The target is a starvation-inducible DNA-binding protein from Brevibacteriaceae. The site is an almost entirely helical surface where nonpolar side chains mingle with several glutamates, and a 65-residue minibinder meets it with two strands and a helix. The structures here are models, and the effects on binding are computed estimates that no experiment has tested.

Target sequence: MTSATLAAQKETVATVAQLMNPMVAELSALSLVGKQAHWHVRGAAFLPVHEYLDTLVDDVREWADTVAERVIALGAPTDGRPAIASTAAASSYPEGYQTVEKTLDLIIDALDKIIALGREAQPALGEADPMSEDVMIEILRGLDKHRWFFDAQRG

Starting binder: MKRKIEIYLQDENGNLTSLGSIVFAEKFMKSVLRFIESYQKRVAKAMGKPVIVLDENGKELLRIQ

Each trial alters the template, meaning the best design so far. Substitutions always refer to the binder.

Trial 1 makes R34K in the binder's helix, where the arginine rests against target E120. Predicted binding remains comparable, and the template stays. Lysine keeps the contact, probably because it offers a similarly long, positively charged side chain.

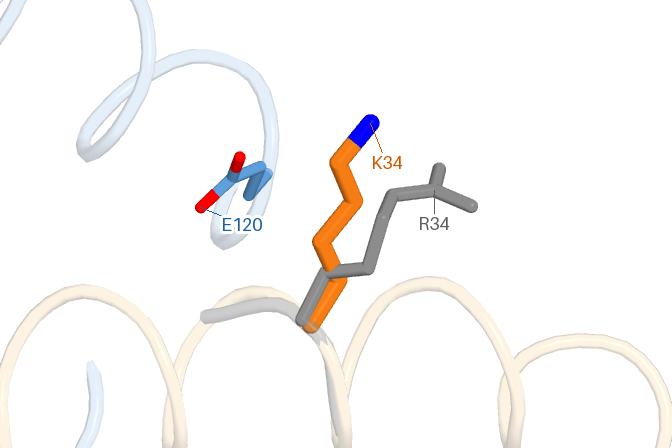
R34K beside target E120, with the old side chain in gray, the new one in orange and the target in blue. Dashes in these pictures mark polar contacts in a single prediction; only those that persist from model to model count as bonds in the text.

Trial 2 makes K4A in the first strand, where the lysine forms a salt bridge with target E11. The calculations indicate that this disfavors complex formation, so K4 stays. Alanine has no lasting hold on the target, and binder I22 also loses contact with target L19. The charge pair likely helps secure the strands.

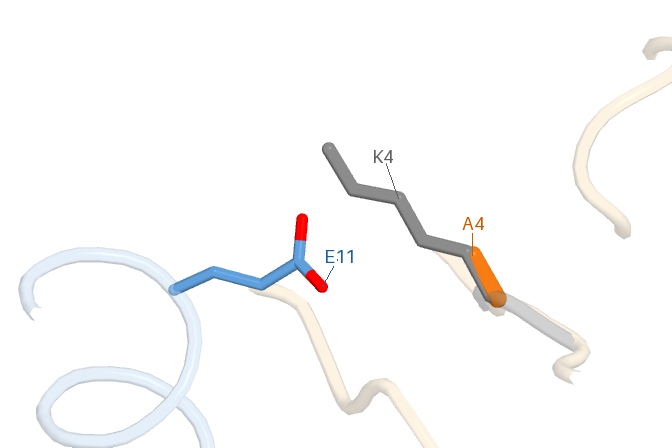
K4A shown with target E11.

Trial 3 makes S38L at a helix position that only grazes target L117. The predicted change in binding is an increase, and this design becomes the template. Leucine nestles against target A116 and L117, plausibly covering a nonpolar patch that the small, polar serine leaves exposed.

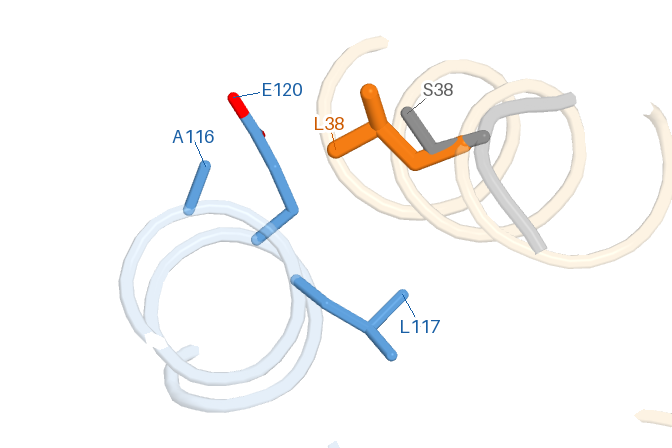
S38L with target A116, L117 and E120.

Trial 4 makes F35L, replacing a helix phenylalanine that spans target Q18, L19, P22, L117, E120 and A121. The variant likely ranks far below the template as a binder and is dropped. Leucine retains only target L19, L117 and A121, while binder A25, L38 and Y39 each lose a contact too. Hydrophobicity alone seems insufficient: the flat ring apparently helps seat the surrounding interface.

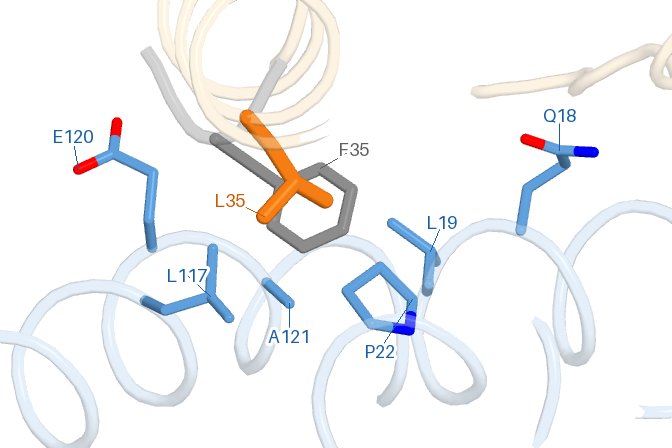
F35L among target Q18, L19, P22, L117, E120 and A121.

Trial 5 makes L19E in the second strand, where the leucine takes part in a backbone hydrogen bond with target Q18. The computed verdict is neutral, leaving the template unchanged. The bond survives with glutamate, as is reasonable for an interaction made through the main chain.

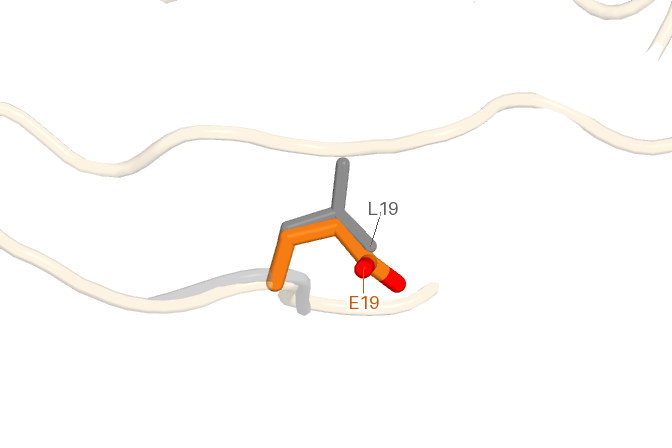
L19E, with no target residue near enough to draw.

Trial 6 makes F24M, also in the second strand, where the ring just brushes target A124 and E127. Modeled binding stays about level, and F24 is retained. Methionine touches the same pair as lightly, though binder I22 slips away from target T15. The ring probably contributes little at this fringe.

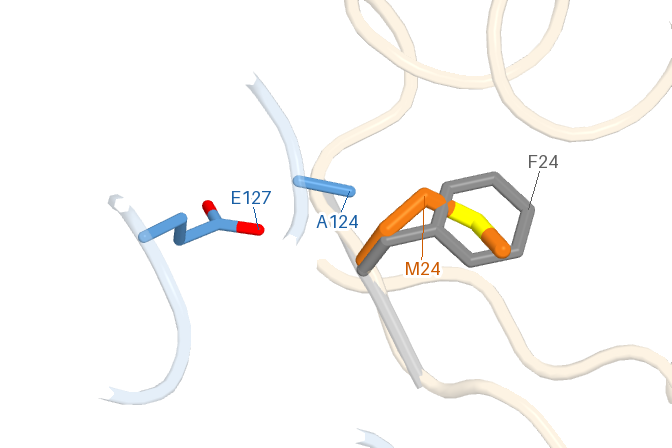
F24M near target A124 and E127.

Trial 7 combines L19T, F28P and R42N. Binder L19 has its backbone bond to target Q18, F28 lies against target P123, A124 and E127, and R42 pairs with target E26 while touching A88 and A89. By calculation, the set strongly disfavors complex formation, and it is discarded. The model finds no reliable placement for the binder. Proline might disturb the helix, but the three effects cannot be separated.

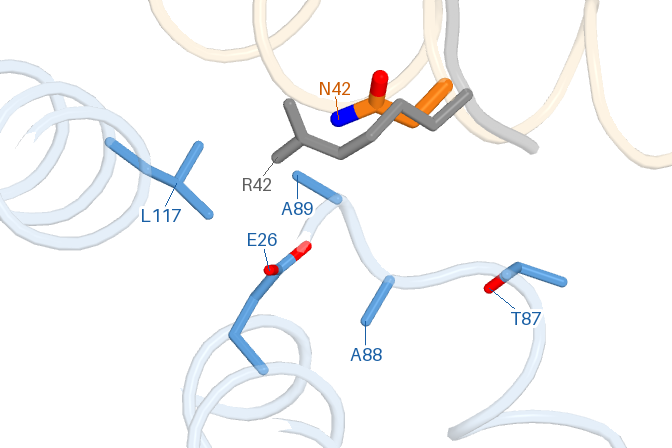
R42N with target E26, T87, A88, A89 and L117.

Trial 8 makes I5V at a first-strand position with no persistent target contact. Predicted binding increases, and V5 enters the template. Valine makes no such contact either, so the interface does not explain the gain. A subtle adjustment within the binder's fold is one possibility.

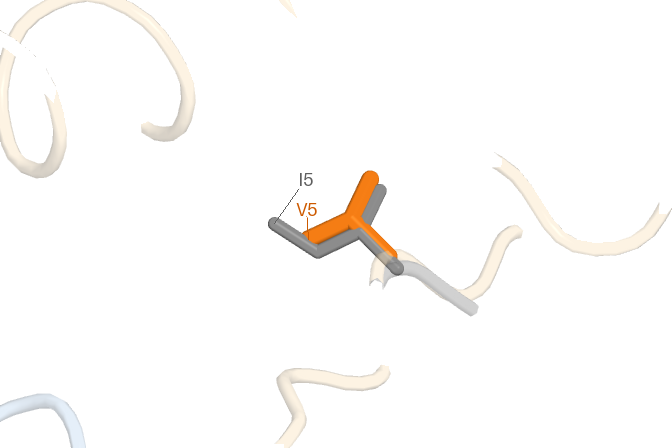
I5V, with no target residue within drawing range.

Trial 9 combines L19N, F35W and L38F. These replace the residue bonded to target Q18, the ring reaching from target Q18 to A121, and the leucine on target A116 and L117. This binder is expected to rank well below the template and is set aside. All three positions keep their partners, binder R34 gains a salt bridge with target E120, and binder F28 loses target A124. Two enlarged neighbors may crowd the interface, though the contacts reveal no clear cause.

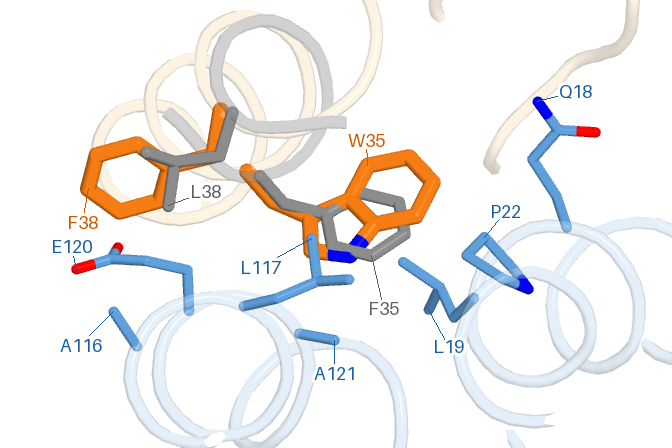
F35W and L38F with target Q18, L19, P22, A116, L117, E120 and A121.

Trial 10 combines L19F, S21R and L38N. Binder L19 bonds to target Q18, S21 skims target A14, T15 and Q18, and L38 covers target A116 and L117. The predicted verdict is a large loss, so the template holds. F19 keeps the backbone bond, R21 stays marginal while reaching target E11, and binder R42 gains a hydrogen bond to the backbone of target T87. N38 trades its nonpolar contacts for a hydrogen bond with target E120, a plausible cost that this combination cannot isolate.

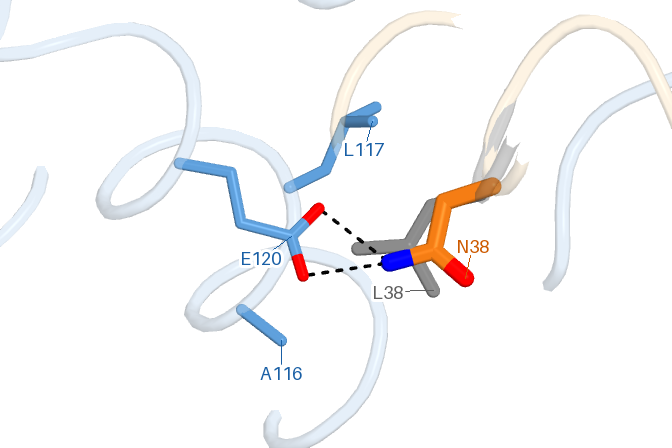
L38N with target A116, L117 and E120.

Trial 11 makes L38F alone, again replacing the leucine against target A116 and L117. Predicted binding deteriorates, and leucine stays. Phenylalanine keeps target L117 but loses A116, and a new salt bridge between binder R34 and target E120 does not compensate. The patch seems to suit a branched aliphatic group better than a larger, rigid ring.

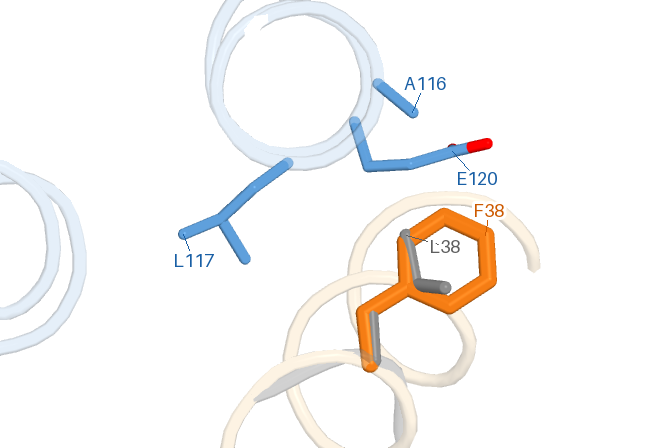
L38F with target A116, L117 and E120.

Trial 12 makes Q40Y at a helix position that does not consistently reach the target. The calculations find this neutral toward complex formation, and it is not adopted. Tyrosine forms a hydrogen bond with target Q18, while binder F35 loses touch with that residue. The two changes may roughly cancel.

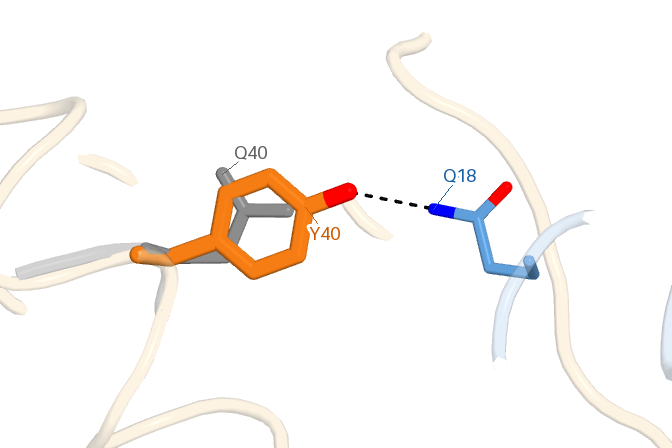
Q40Y with target Q18.

Trial 13 makes R34P, replacing the helix arginine that leans on target E120. The predicted change is a steep decrease in binding, so R34 remains. Proline still touches target E120, so the contacts do not account for the drop. Unlike arginine or lysine, it lacks a backbone NH and probably distorts the helix right beside binder F35.

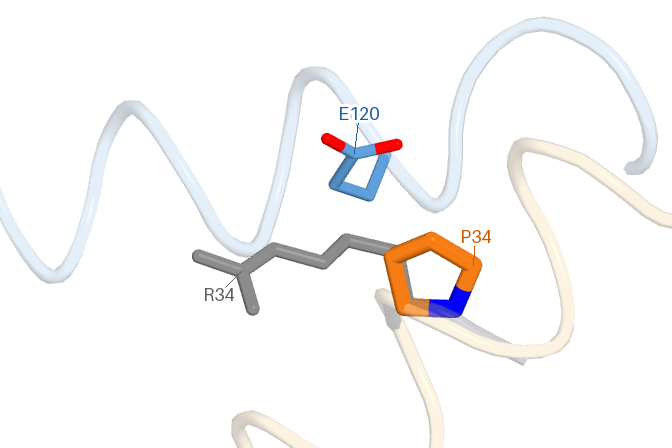
R34P beside target E120.

Trial 14 makes F35R, replacing the ring that lies over target L19, P22, L117, A121 and their neighbors. The variant likely ranks far beneath the template as a binder and is rejected. No dependable bound arrangement emerges. Burying a charge among these mostly nonpolar residues would be expensive, which is the probable reason.

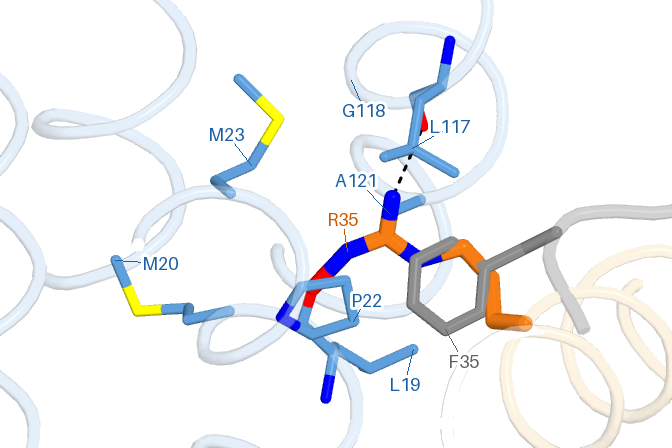
F35R with target L19, M20, P22, M23, L117, G118 and A121.

Trial 15 makes F28S, where the helix phenylalanine meets target P123, A124 and E127. The modeled verdict is neutral, and the template keeps F28. Serine hydrogen-bonds to target E127, binder S31 comes against target E120, and binder R42 bonds to the backbone of target T87. These new interactions may offset the missing ring.

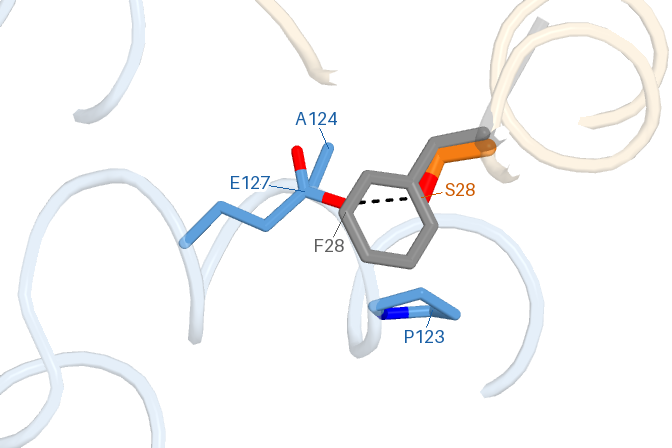
F28S with target P123, A124 and E127.

Trial 16 combines L19E, Q40Y and R42N. Binder L19 has its backbone bond to target Q18, Q40 has no regular partner, and R42 bridges to target E26 and touches A88 and A89. Predicted binding improves, and all three join the template. Y40 hydrogen-bonds to target Q18, which E19 now only grazes and binder F35 no longer contacts. N42 keeps just target A89, while binder Y39 gains target A25, perhaps because the helix settles differently. L19E and Q40Y each appear neutral alone, which points to R42N or to cooperation among them, but R42N has no trial of its own.

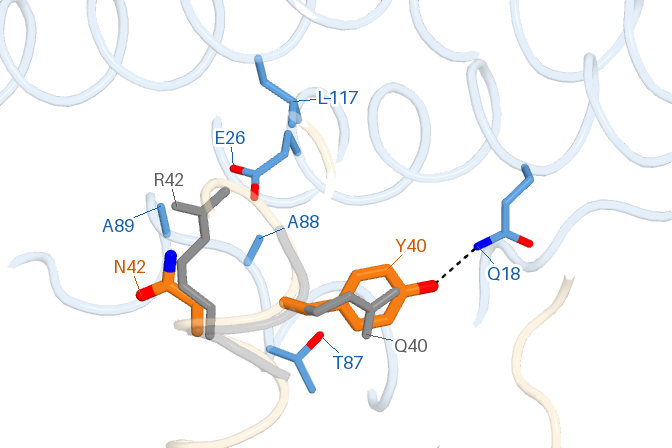
R42N and Q40Y with target Q18, E26, T87, A88, A89 and L117.

Trial 17 makes F35H, where the phenylalanine now contacts target L19, P22, L117, E120 and A121. The calculations indicate little effect on complex formation, and F35 stays. Histidine preserves all these contacts. Though more polar, it is flat, aromatic and often uncharged, which may explain why it serves where leucine and arginine do not.

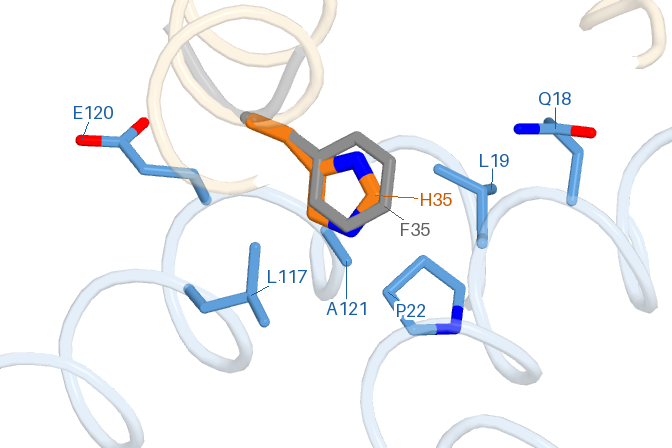
F35H among target Q18, L19, P22, L117, E120 and A121.

Trial 18 combines R34A, F35W and N42Y. Binder R34 touches target E120, F35 covers the patch around target L19 and L117, and N42 touches target A89. The predicted change in binding is a decrease, and the template stands. The old contacts persist, W35 adds target Q18, and Y42 adds contact and a hydrogen bond with target K113. Elsewhere, binder E19 regains its bond to target Q18 and binder I22 regains target T15, but binder I7 loses target Q18 and binder Y39 loses target A25. Bulkier side chains may shift the fit, though no single substitution can be blamed.

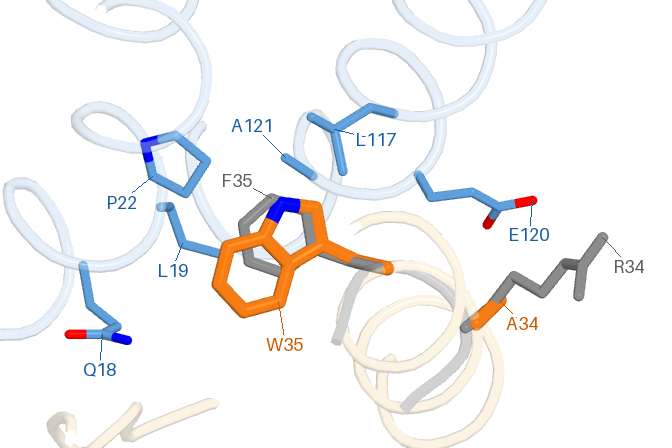
F35W and R34A with target Q18, L19, P22, L117, E120 and A121.

The best design is therefore the template from trial 16, carrying I5V, L19E, S38L, Q40Y and R42N. It is predicted to bind far better than the starting design, and its interface is modeled with confidence.

Final binder: MKRKVEIYLQDENGNLTSEGSIVFAEKFMKSVLRFIELYYKNVAKAMGKPVIVLDENGKELLRIQ

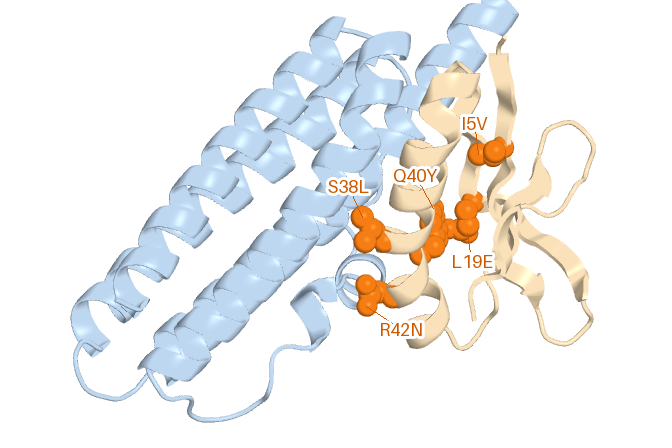
The final complex, with the target in pale blue, the binder in pale orange and the side chains that differ from the start as orange spheres.

For this target, the predictions favor a flat ring at binder position 35, phenylalanine or histidine, over target L19, P22, L117 and A121. They favor leucine at 38 against target A116 and L117, and lysine at 4 opposite target E11. Around these, binder I22 and Y39 supply further packing, while V23 and A25 make backbone hydrogen bonds with target T15 and E127. Valine is preferred at 5 for reasons the contacts leave open, and E19, Y40 and N42 are favored as a group. There is some latitude at binder 24, 28 and 34, which tolerate methionine, serine and lysine respectively.

The predictions argue against leucine or arginine at 35, serine or phenylalanine at 38, proline at 34, and removing the salt bridge at 4. Tryptophan at 35 is doubtful, since it appears only in combinations predicted to bind worse. Overall, they favor a well-fitted nonpolar center on an intact helix, and an extra contact does not by itself promise a gain.